The target is a YfcL family protein from Gammaproteobacteria.

Target sequence: MIKNLHTIADVYQHLDNLFDQDIDSDTLFASGYLRGLFSSAVSQFADEKQEISTAMIQEVSDKLTKAKTELSPQDNAIVQNFWLALQHGMLN

Starting nanobody (VHH), numbered sequentially along the chain: EVQLVESGGGLVQPGGSLRLSCAASGFTLKLEMISWVRQAPGKGLEWIGVITQFDITYYNPSLKSLVTISRDNSKNTLYLQMNSLRAEDTATYYCARIERGGMALHFDGMDIWGQGTTVTVSS

Here is the predicted structure of the unmutated complex.
Amino acid sequence: MIKNLHTIADVYQHLDNLFDQDIDSDTLFASGYLRGLFSSAVSQFADEKQEISTAMIQEVSDKLTKAKTELSPQDNAIVQNFWLALQHGMLN
Amino acid sequence: EVQLVESGGGLVQPGGSLRLSCAASGFTLKLEMISWVRQAPGKGLEWIGVITQFDITYYNPSLKSLVTISRDNSKNTLYLQMNSLRAEDTATYYCARIERGGMALHFDGMDIWGQGTTVTVSS
């Protein structure tokens, strides 16, 4: 259960900490994809100590919804499930 | 036909730098995750690093200070910049595409390999 993603820096640290020698390719794909979307959604903030807001979460969710036609149904499900898990950590 | 072709290898003195290229044909690099891998003479394969489609890179911790991976999507080409080269960096260097559905850093999870380019670091 993902917890304690309070700031932009916490999210980046979590994504980078998923990387290890046994990372499966779906997790590597999803973490990279979400890192890109998240970075875009928070690009206006220079300070990574900025706390995660519900507006930031909504911005990422909106970007992911608009991106659904770029991904296969299988890849879209992988990214959606990954994003739901991240959101749990951001809200708890 | 899908292909990866490495180039830029050669003889370099210790302390020198070298940039390797990996040109893709038959598919678009922007949409893929690609690793650099090397094999020193008489040794096994050693993973160097990976670039994801959003240019997020991850590196083997033992090599992180020596290497930088980048990509030029307009040329469909991946690069490996190597600095402060040592004799132990003598190897054949490969780029390889990560196949989805397996372990990303396991070599049997890489489905397209280049032929390799050889770097010799000699004093």

Every structure here is a computed model, so read each effect on binding as a prediction rather than a measurement.

Round 1 makes the substitution Tyr58Met in the binder's CDR2, where the tyrosine rests against target Phe19 and Leu28. The variant is a far poorer predicted binder than the starting design, which remains the current lead. It cannot be placed reliably on the target, so its contacts are unknown. A flexible methionine may be a poor replacement for a broad ring on this hydrophobic patch.

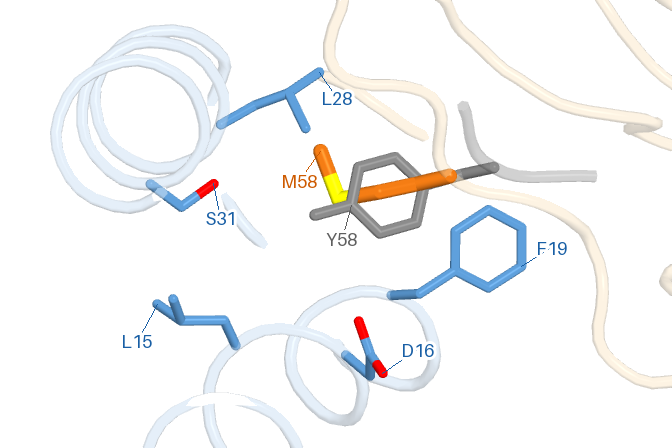
Tyr58Met near target Asp16, Phe19 and Leu28, with the old side chain gray, the new one orange and target residues blue. Only one of the repeated predictions is pictured each time, with dashes for its possible hydrogen bonds; some don't hold up in repeat predictions, and the text doesn't count them.

Round 2 tries Arg100Tyr + Leu105Asp in CDR3. Binder Arg100 lies against target Phe29 and forms salt bridges with Asp26 and Asp75, while binder Leu105 touches target Phe19 and Gln21. The pair comes out far behind in the prediction, with no dependable model of the complex. Either substitution could be responsible: one removes a positive charge from between two acids, and the other puts a negative charge beside a nonpolar ring.

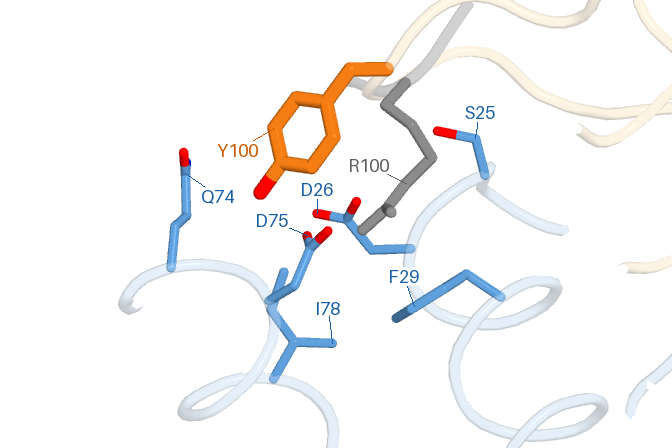
Arg100Tyr, overlaid on the earlier design's pose, near target Asp26, Phe29 and Asp75.

Round 3 combines Tyr58Met + Ala104Arg. Tyr58 covers target Phe19 and Leu28, and Ala104 sits among target Ile23, Ser25 and Leu28, making a backbone-to-backbone hydrogen bond with Ile23. This is expected to be a much weaker binder. Its placement is uncertain, and because Tyr58Met was already very costly alone, the arginine's effect cannot be separated.

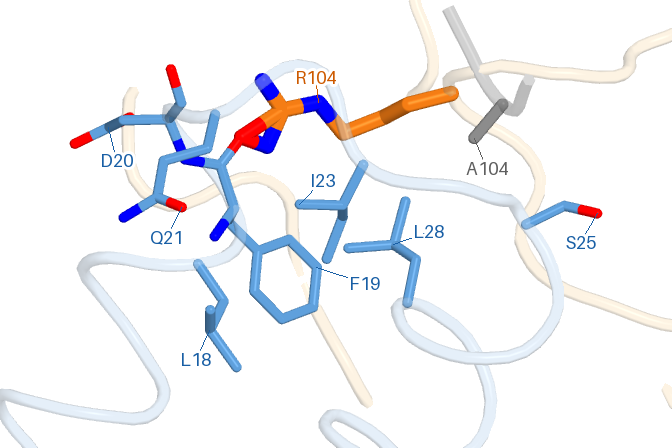
Ala104Arg beside target Phe19, Ile23, Ser25 and Leu28.

Round 4 introduces Ile56Leu + Met103Leu. The isoleucine leans on target Arg35, and the methionine on target Asp22 and Asp24. The result is a better predicted binder and becomes the current lead, carrying both substitutions forward. Leu56 still meets Arg35, while Leu103 keeps only Asp24. Elsewhere in the binder, Lys30 gains a salt bridge to target Glu70, Arg100 reaches target Ser25, and Val50 loses target Leu28. A small resettling of the interface may explain the gain, though neither leucine can be credited alone.

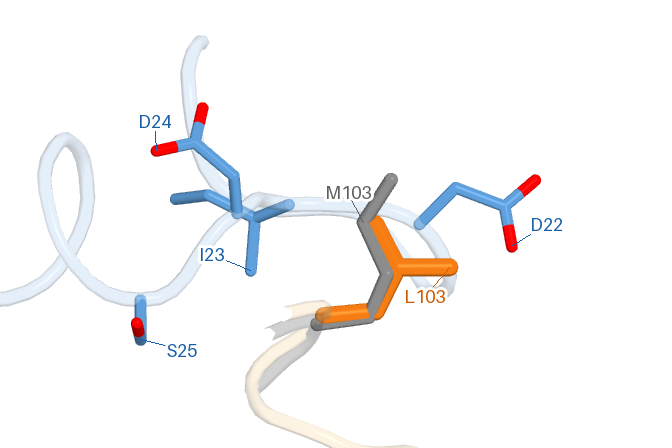
Met103Leu alongside target Asp22, Ile23, Asp24 and Ser25.

Round 5 shortens the side chain resting on target Arg35 with Leu56Val. The substitution is expected to hurt, and leucine stays. Valine keeps Arg35 and adds target Gly32, but the binder's new Lys30 salt bridge and the contact from its Arg100 to target Ser25 both disappear. The cost may come from how this particular design sits overall, since valine itself appears to fit.

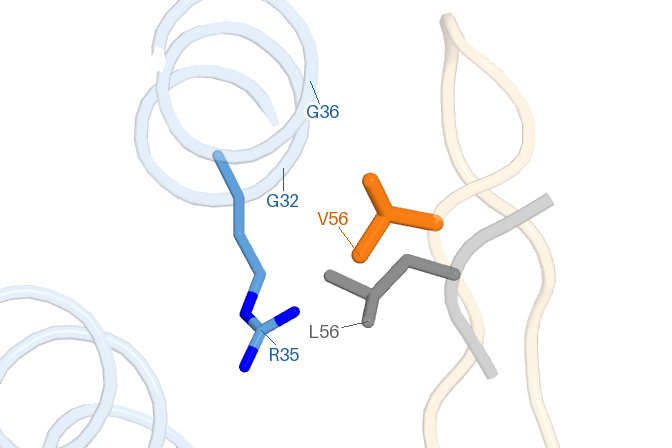
Leu56Val next to target Gly32, Arg35 and Gly36.

Round 6 replaces two aromatic residues through Phe54Gln + Tyr58Ile. Phe54 lies over target Tyr33 and Gly36, and Tyr58 over target Phe19 and Leu28. In the prediction, the variant falls far behind the current lead. Gln54 keeps the same neighbors, Ile58 holds only Phe19, and the binder's Lys30 salt bridge is lost. Binder Val50 and Leu103 pick up target Leu28 and Asp22 respectively, but this probably does not replace the flat surfaces that the rings supplied.

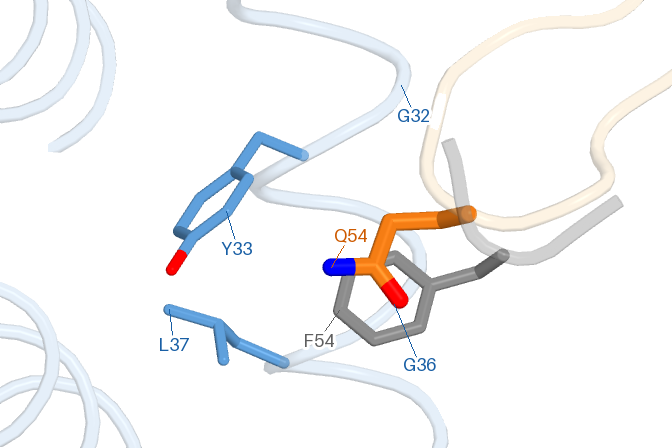
Phe54Gln with target Gly32, Tyr33, Gly36 and Leu37.

Round 7 tests Leu31Val + Tyr58Ala. In the current lead, Leu31 of CDR1 touches target Tyr33 and Glu70, and Tyr58 still meets target Phe19 and Leu28. A much weaker binder is expected. No trustworthy bound arrangement emerges. Cutting the tyrosine back to a methyl group is a plausible cause, given round 1, although the valine may contribute.

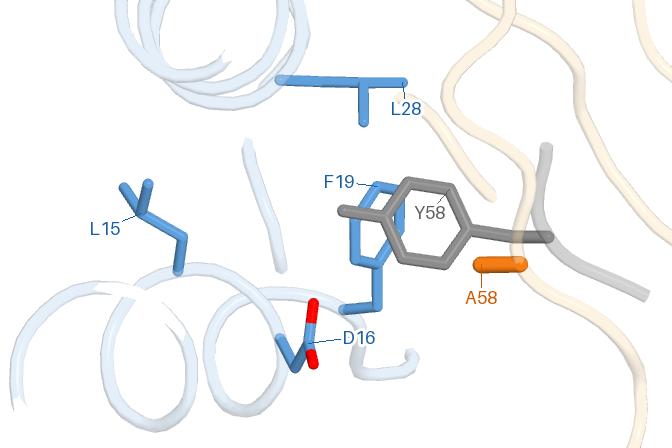
Tyr58Ala facing target Leu15, Asp16, Phe19 and Leu28.

Round 8 makes Leu31Asn alone, changing the binder residue next to target Tyr33 and Glu70. It gives a poorer predicted binder. Asn31 has no lasting contact with the target, and its neighbor Lys30 loses the salt bridge. Binder Gln53 and Phe54 also let go of target Tyr33 and Gly36 respectively, while new contacts appear at binder Leu56, Leu105 and His106. A nonpolar side chain at position 31 seems to help hold this edge of the interface together.

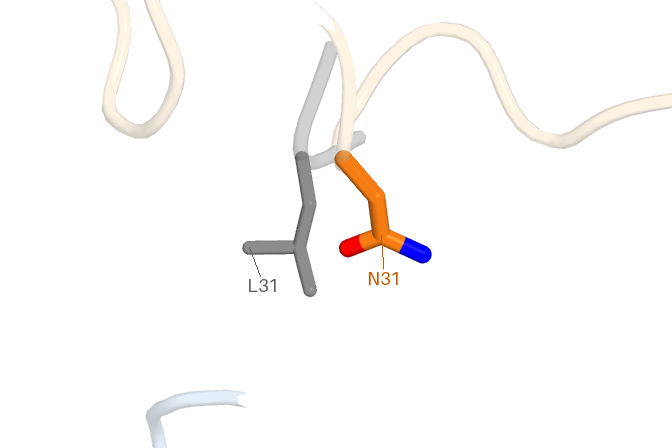
Leu31Asn, with the old binder overlaid on the new pose and no target residue near enough to draw.

Round 9 turns to Ile98Leu, at a CDR3 residue that only grazes target Ser25 and Leu28. The change is expected to hurt badly. Leu98 just brushes Leu28, and the binder loses the Lys30 salt bridge along with the contacts from Gln53 to target Tyr33 and from Arg100 to target Ser25. The residue's own contacts do not explain so large an effect. Isoleucine, which branches close to the backbone, may support the loop's shape.

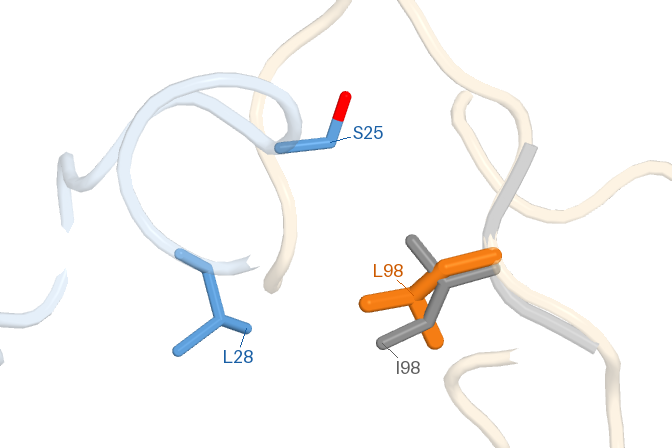
Ile98Leu near target Ser25 and Leu28.

Round 10 pairs Tyr58Arg + Ala104Gly. The tyrosine contacts target Phe19 and Leu28, while the alanine nestles against target Ser25 and Leu28 and bonds to the backbone of Ile23. The prediction puts this variant far behind, and the complex is too uncertain to read. Arginine brings charge to a nonpolar patch, and glycine removes a methyl group and loosens the backbone, so both could matter.

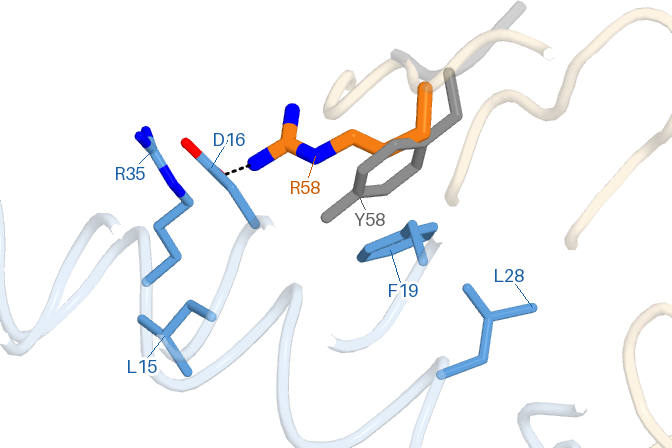
Tyr58Arg among target Asp16, Phe19, Leu28 and Arg35.

Round 11 makes Gln53Arg + Ala104Tyr. Gln53 in CDR2 touches target Phe29 and Tyr33, and Ala104 fits beside target Ile23, Ser25 and Leu28. This is a far poorer predicted binder, again without a reliable placement. Where the two backbones come close enough to hydrogen bond, there is probably little room for a tyrosine at 104, but the arginine's share is unknown.

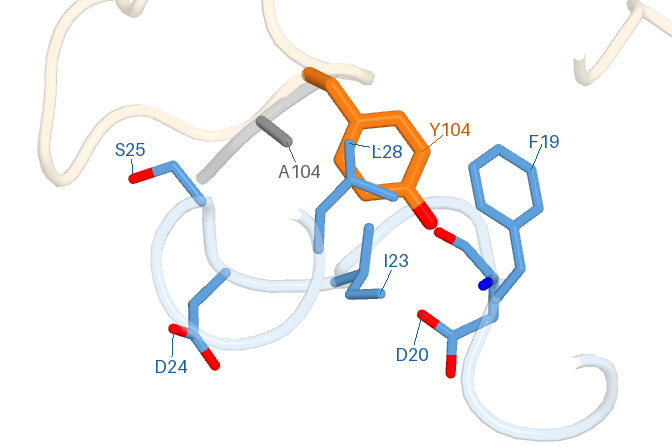
Ala104Tyr, overlaid on the earlier design's pose, near target Ile23, Ser25 and Leu28.

Round 12 tries Thr52Leu, where the CDR2 threonine touches target Leu28. The variant comes out far ahead in the prediction and becomes the current lead, adding Leu52 to Leu56 and Leu103. Leu52 also meets Leu28, and its neighbors adjust. Binder Gln53 gains a hydrogen bond to the backbone of target Phe29, and binder Tyr58 trades Leu28 for packing and a hydrogen bond with target Asp16. Binder Arg100 loses target Ser25. A larger, wholly nonpolar side chain likely suits Leu28 better and may reposition the rest of CDR2.

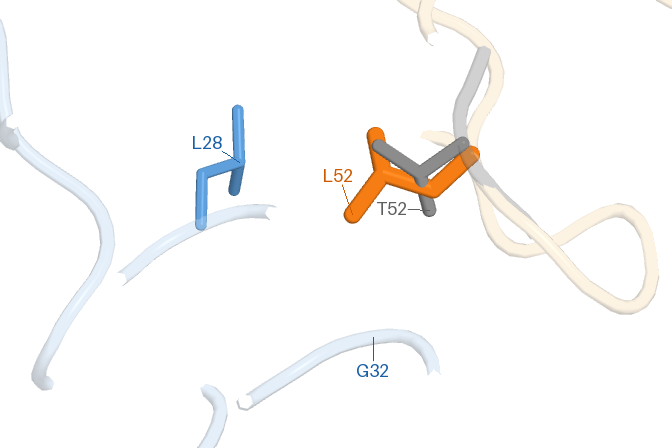
Thr52Leu beside target Leu28 and Gly32.

Round 13 applies Leu56Val + Arg100Ser. Leu56 rests on target Arg35, and Arg100 lies on target Phe29 while bridging Asp26 and Asp75. Together the substitutions are expected to hurt. Val56 retains Arg35, but Ser100 only skims target Ser25 and Asp26, and binder Gln53 loses its hydrogen bond. The missing salt bridges are a likely cause, though valine also carried a cost in round 5.

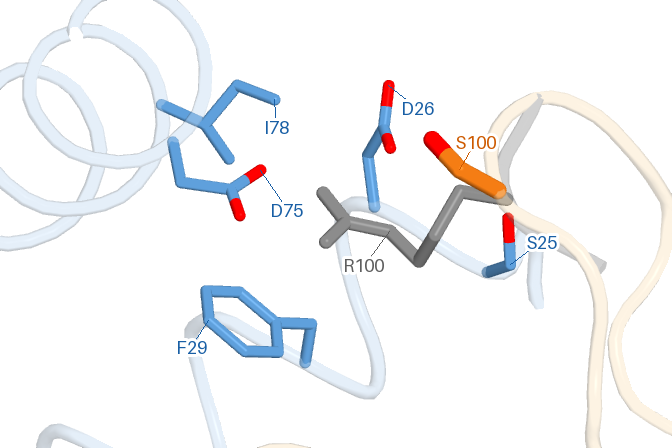
Arg100Ser with target Ser25, Asp26, Phe29 and Asp75.

Round 14 tests Arg100Lys, keeping a positive charge where arginine engages target Asp26, Phe29 and Asp75. The lysine version is expected to be a weaker binder. It holds Phe29 and the salt bridge to Asp75 but loses Asp26, and the binder's Gln53 hydrogen bond goes too. Charge alone appears insufficient, perhaps because arginine's broad guanidinium group can span both acids more easily than lysine's single amino group.

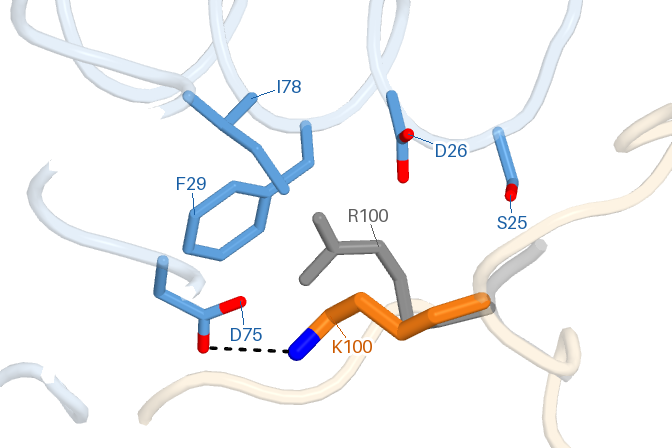
Arg100Lys near target Asp26, Phe29, Asp75 and Ile78.

Round 15 makes Leu52Met + Leu56Glu, changing the leucines that touch target Leu28 and Arg35 respectively. The outcome is a far poorer predicted binder. Yet Met52 keeps Leu28 and adds target Gly32, and Glu56 forms a salt bridge with Arg35 and reaches target Gly36. Binder Phe54 and Leu103 also gain contacts, while Gln53 loses its hydrogen bond. These contacts do not account for the decline. Methionine's flexibility or the cost of stripping water from glutamate might outweigh them.

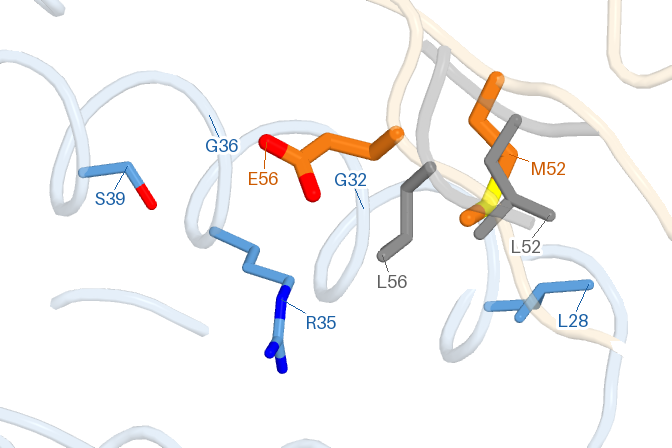
Leu52Met + Leu56Glu against target Leu28, Gly32, Arg35 and Gly36.

Round 16 tries Leu52Thr + Leu103Arg, at residues that contact target Leu28 and Asp24 respectively. It lands far behind the current lead in the prediction. Neither new residue touches the target consistently, so arginine finds no steady partner despite the target's many acids. Binder Gln53 and Tyr58 lose their hydrogen bonds, and Gln53 also leaves target Tyr33. Undoing round 12 could explain much of this, which leaves the effect of Arg103 unresolved.

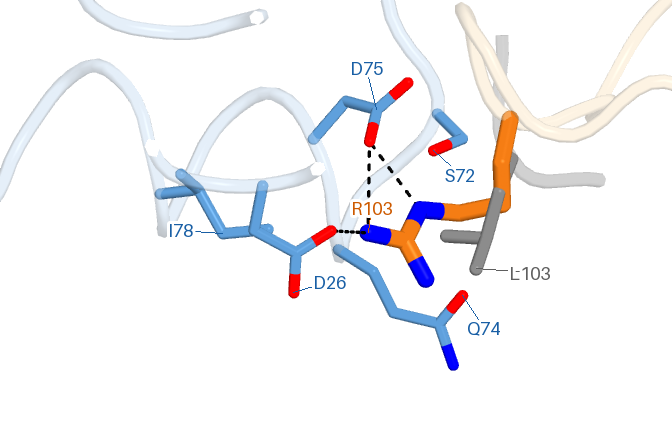
Leu103Arg, with the old binder overlaid on the new pose, near target Asp26, Ser72, Gln74 and Asp75.

Round 17 combines Gln53Ala + Leu56Val. Gln53 touches target Phe29 and Tyr33 and hydrogen bonds to the Phe29 backbone, while Leu56 lies along target Arg35. The variant is expected to be a stronger binder, and both substitutions enter the current lead. Ala53 keeps only Tyr33, Val56 keeps Arg35, and binder Phe54 now reaches target Leu37. The glutamine's hydrogen bond is evidently dispensable here, and smaller neighbors may let Phe54 settle against the helix. Valine alone came out behind in round 5, which hints that alanine drives the gain, but that design had Thr52 and alanine has not been tested alone.

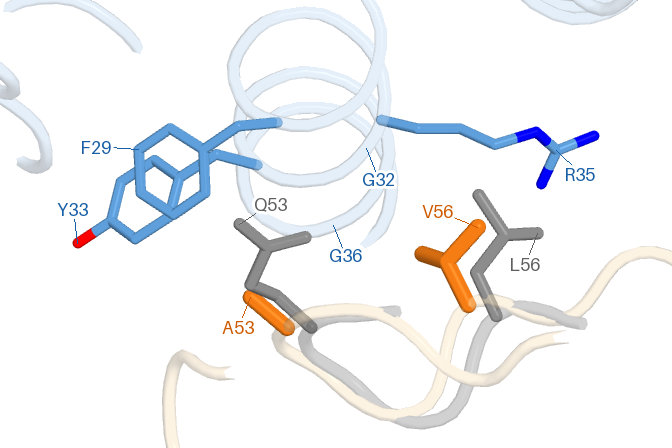
Gln53Ala + Leu56Val beside target Phe29, Tyr33 and Arg35.

Round 18 makes Tyr58Arg by itself. The tyrosine now contacts target Phe19 and Asp16 and hydrogen bonds to the latter. The substitution is expected to hurt and is not kept. Arg58 still touches Phe19 and forms a salt bridge with Asp16, but it sits near the positive charge of target Arg35, and binder Val50 loses Phe19. Repulsion and the loss of the ring probably outweigh the new ion pair.

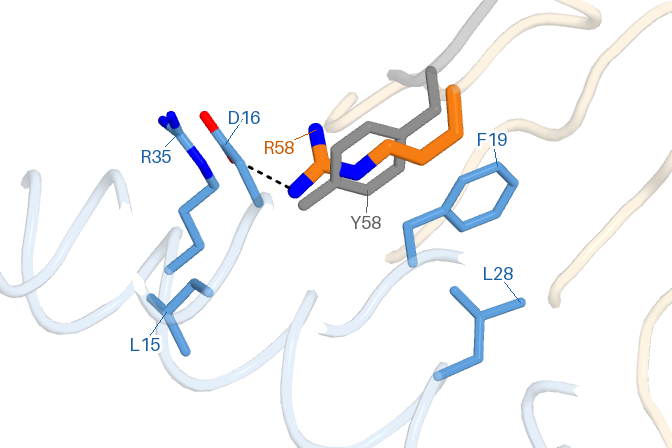
Tyr58Arg with target Asp16, Phe19, Leu28 and Arg35.

The best design overall is the one from round 17, a far better predicted binder than the start, with a confidently modeled interface. It differs from the starting nanobody by Thr52Leu + Gln53Ala + Ile56Val + Met103Leu.

Final sequence: EVQLVESGGGLVQPGGSLRLSCAASGFTLKLEMISWVRQAPGKGLEWIGVILAFDVTYYNPSLKSLVTISRDNSKNTLYLQMNSLRAEDTATYYCARIERGGLALHFDGMDIWGQGTTVTVSS

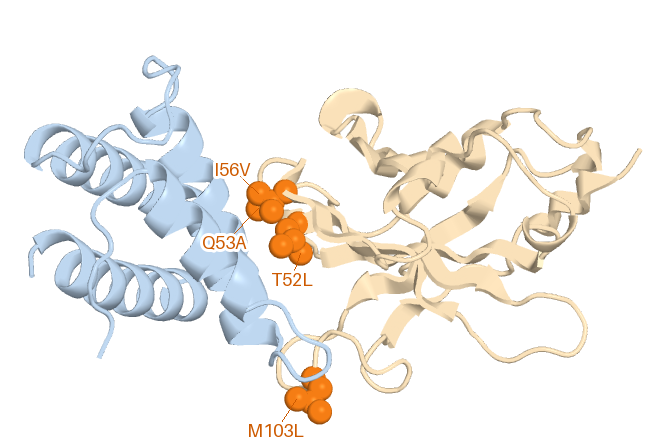
The whole final complex, with the target pale blue, the binder pale orange and side chains that differ from the start as orange spheres.

The predictions favor a binder that covers the target's nonpolar surface at Phe19, Leu28, Phe29 and Tyr33 and meets the surrounding acids with well-placed polar groups. The clearest preferences in the binder are leucine at 52 against target Leu28, tyrosine at 58 to serve both target Phe19 and Asp16, and arginine at 100 to span target Asp26 and Asp75. Leucine is preferred to asparagine at 31, and isoleucine to leucine at 98, despite that position's slight contact with the target.

Evidence from paired substitutions is less direct, but it supports an aromatic ring at binder position 54, small side chains at 53 and 104, and nonpolar ones at 56, 103 and 105. The modeled interface also includes binder residues that were never varied: Met33, Trp47 and Val50 on the nonpolar surface, Lys30 paired with target Glu70, Gly101 and Gly102 bonded through their backbones to target Ser25, and His106 bonded to target Asp22.

The predictions disfavor replacing the binder's Tyr58 or Arg100 and, less certainly, adding bulk at 104 or acids at 56 and 105. They also give no assurance that an added salt bridge will help, since the designs that gained one at 56 or 58 both came out behind.